Researcher: The target is the DM2 domain-containing protein from Mesangiospermae, and the starting binder is an antibody Fv with a heavy chain (HC) and a light chain (LC), each numbered straight through from its first residue.
Target sequence: MLSSGSIKPAQKERKPKKEREASDESPRKGKRQKGSTGFLAPLQLSDALMKFIGTGETELPRSDVVKRIWDYIKENNLQDPADKRNIICDEKLKELFEVDYFTGFTVSKLLTAHFIKMK
Starting binder: VH: EVQLVESGGGLVQPGGSLRLSCAASGFTSSSSAFHWVRQAPGKGLEWVASIRPRLGTTSYADSVKGRFTISADTSKNTAYLQMNSLRAEDTAVYYCARLQPVRDPVTGYLLLRVYWGQGTLVTVSS VL: DIQMTQSPSSLSASVGDRVTITCRASQSVGPFFAWYQQKPGKAPKLLIYSATTLDSGVPSRFSGSRSGTDFTLTISSLQPEDFATYYCQQHYGTPWTFGQGTKVEIK

Co-folded model of the target and the binder:
């Protein structure tokens, strides 16, 4: 969700350009390995994400960060109560994602730039 | 408190160029997108372009692609619209707009309010 | 692009009348919808944002409602200063799109 106000609810592909696999087509654990790769593996956090989380961790799994983002959204009443898939950014979340709003299923895509692959 | 002030409009011949500015003040975030919207005399409103100022991500209406360029200077909280190869149909009042989150004091939920400037007139005429 | 179909294109009314203007979006736009009033030579004035929230300083005779992709602006008792052109707008996605306008004229 890259431009403010431009994200459609049923995102197929839009553009901005980028990286290794994002998010919702989420990495699976390896073939038979548990927790060793993919969505659960710790990744280094961007400076902006570390500032947003504010608890001192320099690495976290994508799954943990996604949960913390949703906890923040719910605690701060950022969802449209008539359609909870629509999220309006407050100032803190806007500093992280740099959009005015987004749809909830795009959280993993928005977070992709905030995980820095070290290995 | 919250203001958007457009400037730079004027009379220009077809094929000419003009640069519009939108100076923002009072907004709670420098990250909110700037939008340009225009209104030709006696016509409705047409969105023209947007920029996310910190990322530099831009979007344009088909009617202006390749001729107009939107840019931003975050240190001045200002967006610009460089208009090249102007045509008679580009004649309009050009408005700047931005979104800002506001709290509903009754429900506590966040709402998204749109702010507009007063506009700057661009006339493209021989 | 999201189409905003506004109706009627014009109407004549008397002071005191109840006026209803409708706008239909071609897809869901959630709460990212606004109503504007515009008088000649002026910028659009925001009346209602987030589909149903009355902007500060706008008289309580104005109200907005939302049902699916259908949006309604109602003026409960038209006043002389309400003769203007009204626009609906979505800002769910770019391009932002607007209704073609409803001119409210004195009968």
């Amino acid at each position: 969700m890259l431009s403010s106000g431009s994200i459609k609810p049923a995102q197929k592909e839009r553009k901005p350009k980028k990286e290794r696999e994002a998010s919702d087509e989420s990495p699976r654990k390896g073939k038979r390995q548990k927790g060793s790769t993919g969505f659960l593996a710790p990744l280094q956090l961007s400076d902006a994400l570390m500032k947003f989380i504010g608890t001192g961790e320099t690495e976290l799994p994508r799954s943990d960060v996604v949960k913390r983002i949703w906890d923040y959204i719910k605690e701060n009443n950022l969802q449209d109560p008539a359609d909870k898939r629509n999220i309006i950014c407050d100032e803190k979340l806007k500093e992280l994602f740099e959009v005015d709003y987004f749809t909830g299923f795009t959280v993993s895509k928005l977070l992709t730039a905030h995980f820095i692959k070290m290995k | 408190e919250v203001q958007l002030v457009e400037s730079g409009g004027g009379l220009v011949q077809p094929g000419g160029s003009l640069r519009l500015s939108c100076a923002a003040s009072g907004f709670t975030s420098s990250s909110s997108a700037f939008h340009w919207v225009r209104q030709a005399p006696g016509k409705g409103l047409e969105w023209v372009a947007s920029i996310r100022p910190r990322l530099g991500t831009t979007s344009y209406a088909d009617s202006v692609k390749g001729r107009f360029t939107i840019s931003a200077d975050t240190s001045k909280n200002t967006a610009y619209l460089q208009m090249n190869s102007l045509r008679a149909e580009d004649t309009a009042v050009y408005y700047c707009a931005r979104l800002q989150p506001v709290r509903d004091p009754v429900t506590g939920y966040l709402l998204l309010r749109v702010y507009w400037g007063q506009g700057t007139l661009v006339t493209v005429s021989s | 692009d999201i189409q905003m179909t506004q109706s009627p294109s014009s109407l004549s009314a008397s002071v005191g009348d109840r006026v209803t203007i409708t706008c239909r979006a071609s897809q869901s736009v959630g709460p990212f919808f606004a109503w504007y009033q515009q008088k000649p030579g002026k910028a659009p004035k925001l009346l209602i944002y987030s589909a149903t929230t009355l902007d500060s300083g706008v008289p309580s005779r104005f109200s907005g409602s939302r049902s699916g992709t259908d949006f309604t602006l109602t003026i409960s008792s038209l006043q002389p200063e309400d003769f203007a052109t009204y626009y609906c707008q979505q800002h769910y996605g770019t391009p932002w799109t607007f209704g073609q306008g409803t001119k409210v004229e004195i009968k």
Nothing here is measured: the structures are computed, and each effect is called from a structure prediction model's own scoring of the interface. The first round makes four changes at once: HC P53T and L55K in CDR-H2, HC L110P in CDR-H3 and LC Y92H in CDR-L3. How does it compare with the starting template?

Modeller: It is a poorer predicted binder, so the template stays as it is. HC L110 starts out sharing a backbone H-bond with target N77 and resting on target L78, I88 and D90. P110 still touches N77, L78 and I88, but the H-bond is gone, perhaps because proline has no backbone N-H to offer. LC H92 keeps the backbone H-bond to target Y101 but loses the ring's contact with it. K55 stays against target E98, and position 53 touches nothing steadily before or after. The four changes can't be separated.

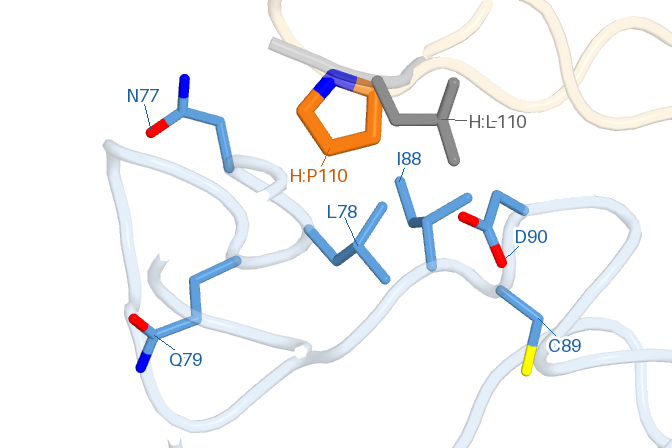
HC L110P, with the old side chain in gray, the new one in orange and target residues N77, L78, Q79, I88, C89 and D90 in blue. Dashes in these pictures mark polar contacts in a single prediction; some don't hold up in repeat predictions, and the text doesn't count them.

Researcher: Next come HC R54S in CDR-H2 and HC L112A in CDR-H3. What happens when both side chains shrink?

Modeller: The pair is level with the template in silico, and the template is kept. R54 lies against target E98, and S54 hardly reaches it. L112 sits on target I88 and Y101, while A112 only grazes I88. Elsewhere HC L99 moves onto Y101 and LC Y92 onto target T103, which may make up for the lost contact.

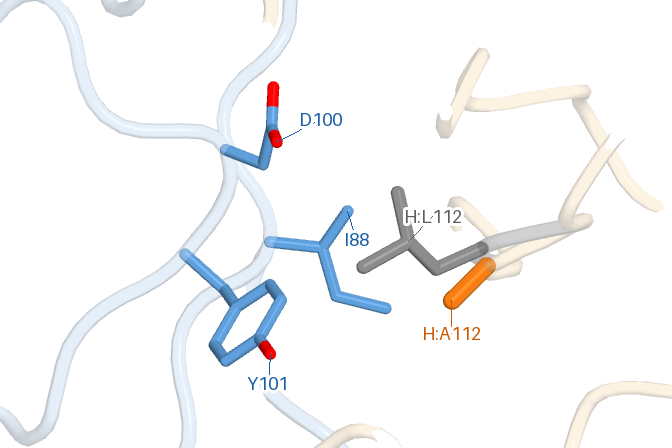
HC L112A beside target residues I88, D100 and Y101.

Researcher: The next round is a single change in CDR-H3, HC P101E. Does an acid suit that spot?

Modeller: This one underperforms the template in silico, so P101 remains. The proline only skims target I88, C89, E91 and K94. E101 gains a salt bridge with K94, but it also sits against target D90, and two negative charges side by side are a likely cost. HC T28 loses its H-bond to target E91, and HC S31 leaves K94.

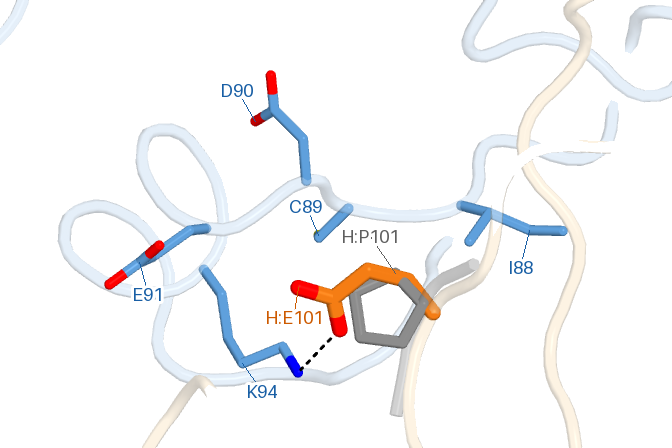
HC P101E beside target residues I88, C89, D90, E91 and K94.

Researcher: What about a greasy residue there instead? This round pairs HC P101L with its CDR-H3 neighbour L111F.

Modeller: The double change is a poorer predicted binder and is not kept. L101 lies against target D90 and E91, and an oily side chain probably gains little from two acids. F111 only brushes target I88, just as L111 does. The backbone H-bond between HC L110 and target N77 also disappears. Neither change is tested alone.

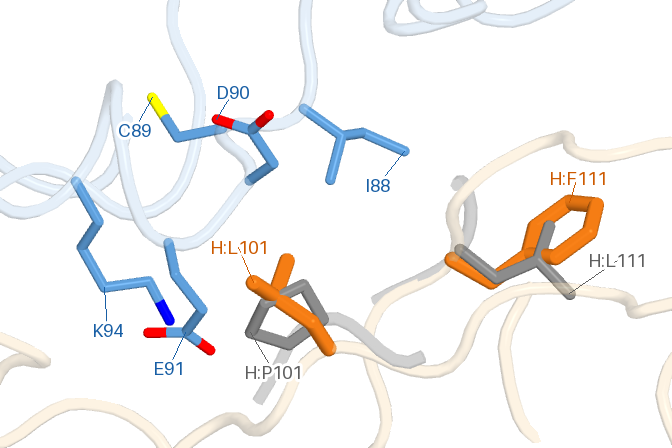
HC P101L and L111F beside target residues I88, C89, D90, E91 and K94.

Researcher: Now HC S29A in CDR-H1 together with HC Y109R in CDR-H3.

Modeller: In silico the pair underperforms, and the template is unchanged. A29 still rests on target K94, as S29 does. Y109 covers target N77 and P81, whereas R109 keeps only P81, so losing the aromatic ring may matter. HC S32 also drops its H-bond to target D100. A new salt bridge from HC R54 to target E95 evidently doesn't make up for this.

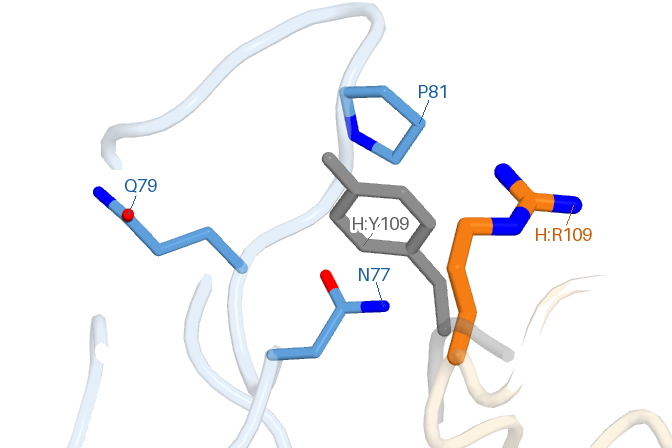
HC Y109R beside target residues N77, Q79 and P81.

Researcher: The next round changes both chains: HC T28S in CDR-H1 and LC F32W in CDR-L1.

Modeller: It is a much poorer predicted binder, and neither change is kept. S28 still touches target E91 but no longer H-bonds to it. W32 meets the same target residues as F32: N86, I88 and Y101. The contacts don't account for so large a drop, and the round can't say which change is responsible.

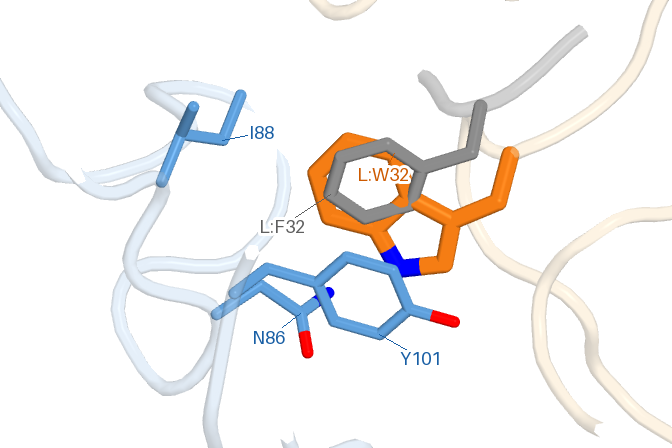
LC F32W beside target residues N86, I88 and Y101.

Researcher: Then four together: HC S31V and A33N in CDR-H1, HC L55K in CDR-H2 and LC T94L in CDR-L3.

Modeller: The set outperforms the template in silico, so V31, N33, K55 and L94 all join it. V31 stays on target K94, and K55 on target E98. N33 only grazes target D100, and L94 has no steady contact. HC R54 now forms a salt bridge with target E95. More positive charge facing acids is a plausible reason for the gain, though no single change can claim it.

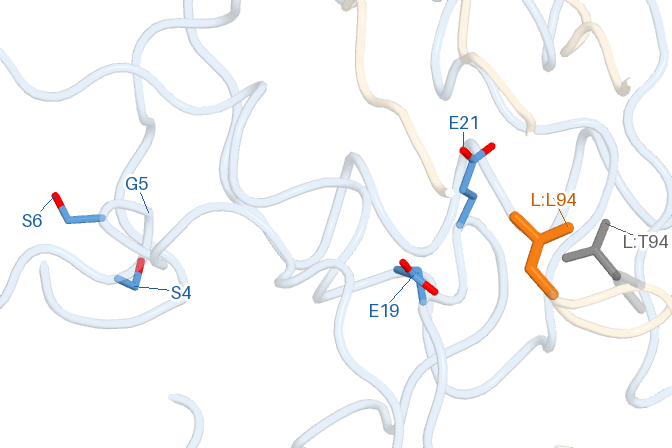
LC T94L beside target residues S4, G5, S6, E19 and E21.

Researcher: With that new template, the round is HC T28I and S32P in CDR-H1, plus HC L99S and Y109F in CDR-H3.

Modeller: This is a much poorer predicted binder, and the template holds. S32 H-bonds to target K94 and D100; P32, with no hydroxyl, makes no steady contact. I28 loses the H-bond to target E91. S99 trades leucine's contact with D100 for an H-bond, and F109 still covers target N77 and P81. The salt bridge from HC R54 to target E95 goes too. Losing several polar links at once is the likeliest reason.

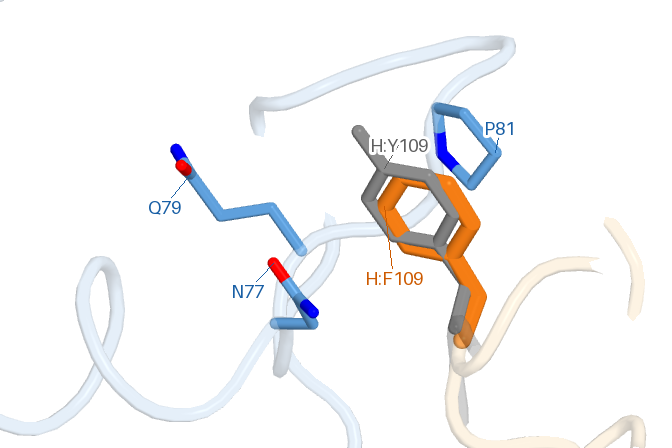
HC Y109F beside target residues N77, Q79 and P81.

Researcher: Here is position 32 on its own: HC S32R.

Modeller: That change alone gives a poorer predicted binder, so S32 stays. R32 finds no steady contact, and both H-bonds, to target K94 and D100, are gone. Arginine is much larger than serine and carries the same charge as K94, so it probably fits badly here. HC N33 picks up an H-bond to D100, but HC R52 loses its own to the backbone of target E98.

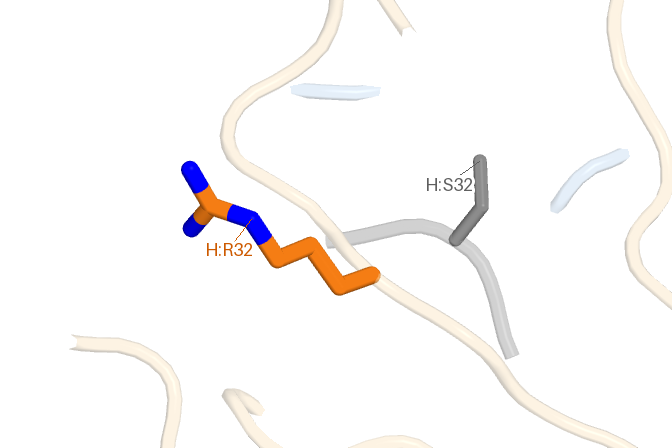
HC S32R, with the old binder laid onto the new pose; no target residue is close enough to be drawn.

Researcher: Next, HC L99I, R103A and L110I in CDR-H3, with LC P31K in CDR-L1.

Modeller: The four together are a much poorer predicted binder and are dropped. The model doesn't place this version reliably, so its new contacts can't be read. In the template, L99 lies on target D100, R103 H-bonds to the backbone of target N76 and N77, L110 fills the patch of target L78, I88 and D90, and LC P31 rests on target D80 and N86. Which loss matters most is unknown.

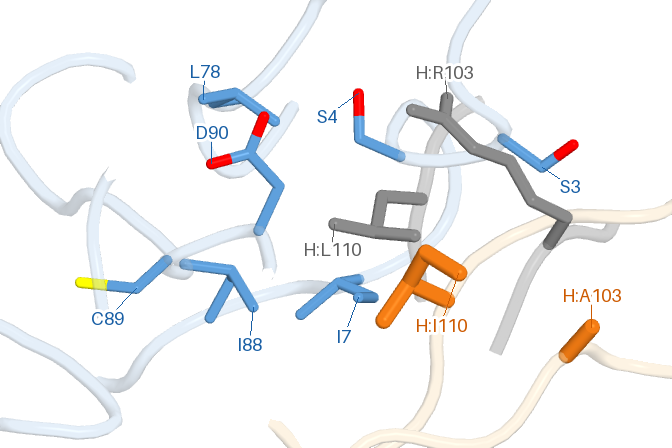
HC L110I and R103A beside target residues S3, S4, I7, L78, I88, C89 and D90.

Researcher: A single change follows in CDR-H3: HC G108D.

Modeller: It comes out level with the template, which keeps G108. The glycine only grazes target N77, while D108 H-bonds to it. One added H-bond between polar groups may simply be offset by small shifts elsewhere.

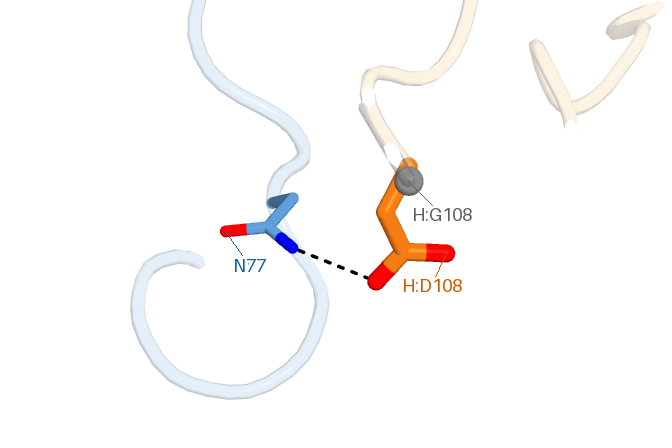
HC G108D beside target residue N77.

Researcher: What if G108D comes with HC V31S and N33P in CDR-H1 and LC G93S in CDR-L3?

Modeller: That combination underperforms in silico, and none of it is carried forward. D108 again H-bonds to target N77. S31 keeps target K94 and adds an H-bond to target E95, P33 barely meets target E98 and D100, and LC S93 reaches target Q11. Against that, HC P101 leaves K94 and LC P31 leaves target N86. As G108D is level alone, the other changes are the likelier source of the loss.

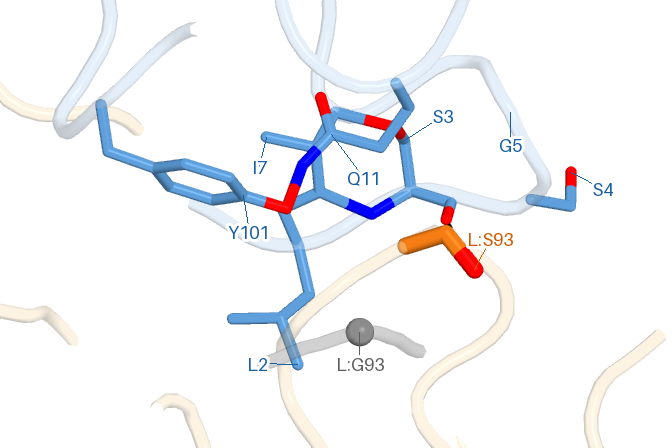
LC G93S beside target residues L2, S3, S4, G5, I7, Q11 and Y101.

Researcher: Now one light-chain change, LC L94Q in CDR-L3.

Modeller: There is no real difference from the template, so L94 stays. Neither side chain holds a steady contact with the target, which fits a position that tolerates both greasy and polar residues.

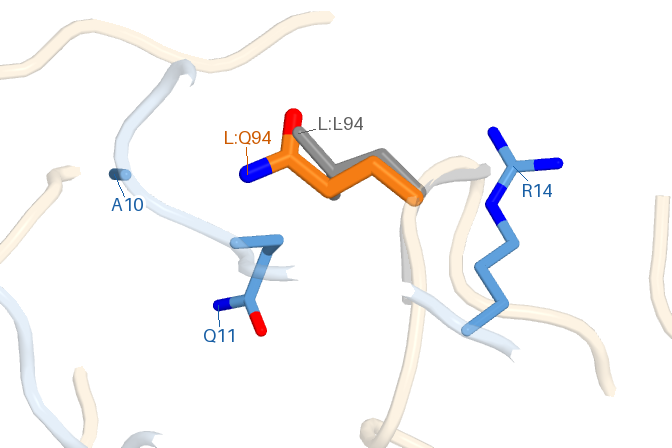
LC L94Q, with the old binder laid onto the new pose, near target residues A10, Q11 and R14.

Researcher: The next four are HC S32H in CDR-H1, HC R52I in CDR-H2, HC L111I in CDR-H3 and LC Y92F in CDR-L3.

Modeller: As a set they make a much poorer predicted binder, and the template is untouched. H32 loses the serine's H-bonds to target K94 and D100. I52 can't replace arginine's H-bond to the backbone of target E98. I111 still only brushes target I88, and F92 keeps the backbone H-bond to target Y101. The lost polar contacts in the heavy chain are the likelier cause, but the round doesn't isolate them.

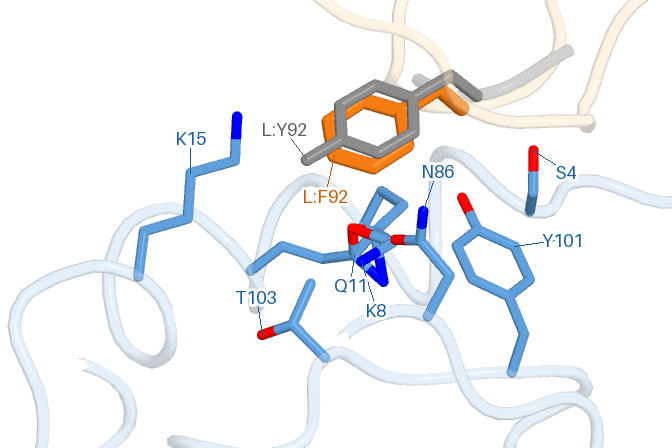
LC Y92F beside target residues S4, K8, Q11, K15, N86, Y101 and T103.

Researcher: Back to one change in CDR-H3: HC Q100H.

Modeller: By itself this is a better predicted binder, and H100 enters the template. Q100 has no steady contact, while H100 lightly touches target E91 and K94. HC P101 loses its hold on K94, so the contacts explain little of the gain.

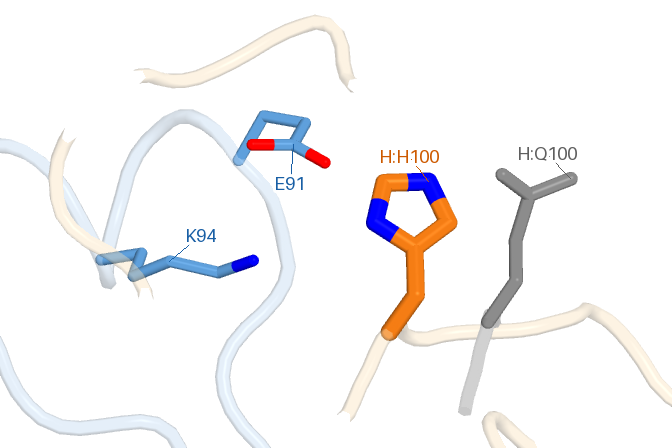
HC Q100H beside target residues E91 and K94.

Researcher: On that template, two acids go into CDR-H3: HC P101D and G108D.

Modeller: The pair outperforms the template in silico, and both are kept. D101 forms a salt bridge with target K94. Unlike the longer E101 tried earlier, it isn't listed against target D90, which may be why an acid is tolerated here. D108 H-bonds to target N77 through both side chain and backbone. Some links go: HC T28 to target E91, HC S32 to K94, and HC R54 to target E98. G108D was level alone on an earlier template, so P101D may bring more of the gain, but that isn't isolated.

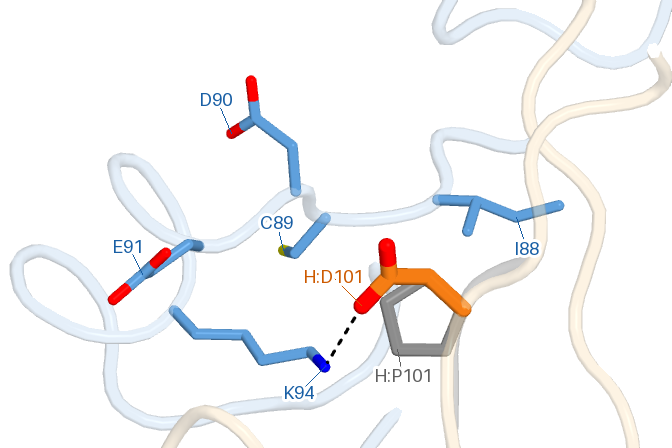
HC P101D beside target residues I88, C89, D90, E91 and K94.

Researcher: Then HC V31S and N33A in CDR-H1, with LC Y92H and L94T in CDR-L3.

Modeller: These four give a poorer predicted binder, so the template stands. V31 lies on target K94 and E98; S31 keeps E98 and H-bonds to the backbone of K94. A33 loses a light touch on target S3, and T94 one on target L2. H92 keeps its backbone H-bond to target Y101. Less greasy surface at 31 and a smaller ring at 92 may both cost something, but the changes aren't separated.

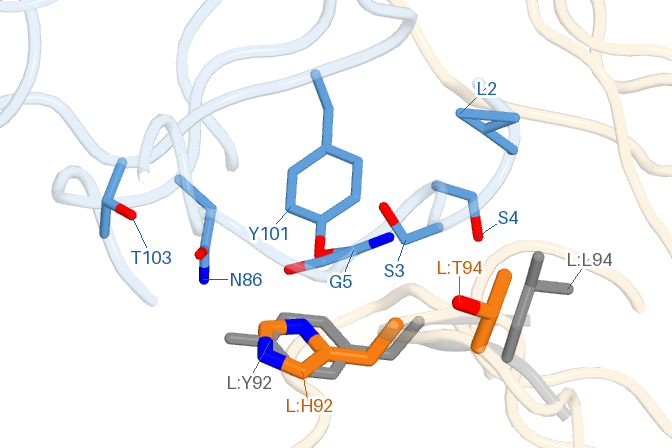
LC Y92H and L94T beside target residues L2, S3, S4, G5, N86, Y101 and T103.

Researcher: So which design ends up best?

Modeller: The template that carries HC S31V, A33N, L55K, Q100H, P101D and G108D with LC T94L. It is a far better predicted binder than the start.
Final design: VH: EVQLVESGGGLVQPGGSLRLSCAASGFTSSVSNFHWVRQAPGKGLEWVASIRPRKGTTSYADSVKGRFTISADTSKNTAYLQMNSLRAEDTAVYYCARLHDVRDPVTDYLLLRVYWGQGTLVTVSS VL: DIQMTQSPSSLSASVGDRVTITCRASQSVGPFFAWYQQKPGKAPKLLIYSATTLDSGVPSRFSGSRSGTDFTLTISSLQPEDFATYYCQQHYGLPWTFGQGTKVEIK

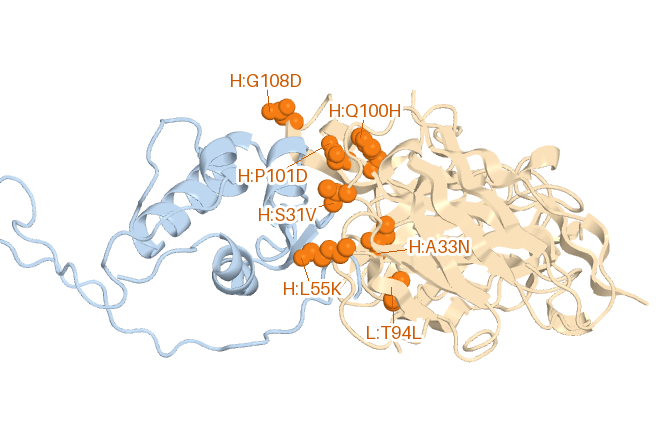
The whole final complex, with the target in pale blue, the binder in pale orange and the side chains that differ from the start as orange spheres.

Researcher: What does this target want from a binder?

Modeller: The predictions favor a greasy centre ringed by matched polar contacts. In the centre, HC L110 and L112 with LC F32 cover target I88 and its neighbours. Both rounds that alter L110 do worse, though always alongside other changes; L112A, paired with R54S, costs nothing clear. HC Y109 covers target N77 and P81, and an aromatic ring looks sensible there, but Y109F also sits in a losing set.

Around the centre, charge and size matter. Target E95 and E98 suit arginine or lysine at HC 52, 54 and 55, although L55K appears in both a losing and a winning set. Target K94 suits a short acid at HC 101, whereas glutamate there does worse alone on the starting template. HC 32 favors serine: arginine fails alone, and proline and histidine fail in company. Histidine at HC 100 is the one single change that helps, for reasons the contacts leave open.

LC 94 is forgiving. LC Y92 is best left alone, since every round that changes it does worse, though never by itself. The things to avoid are bulk at HC 32, acids or oily side chains pressed against target D90 and E91, and several changes at once to contacts that already work.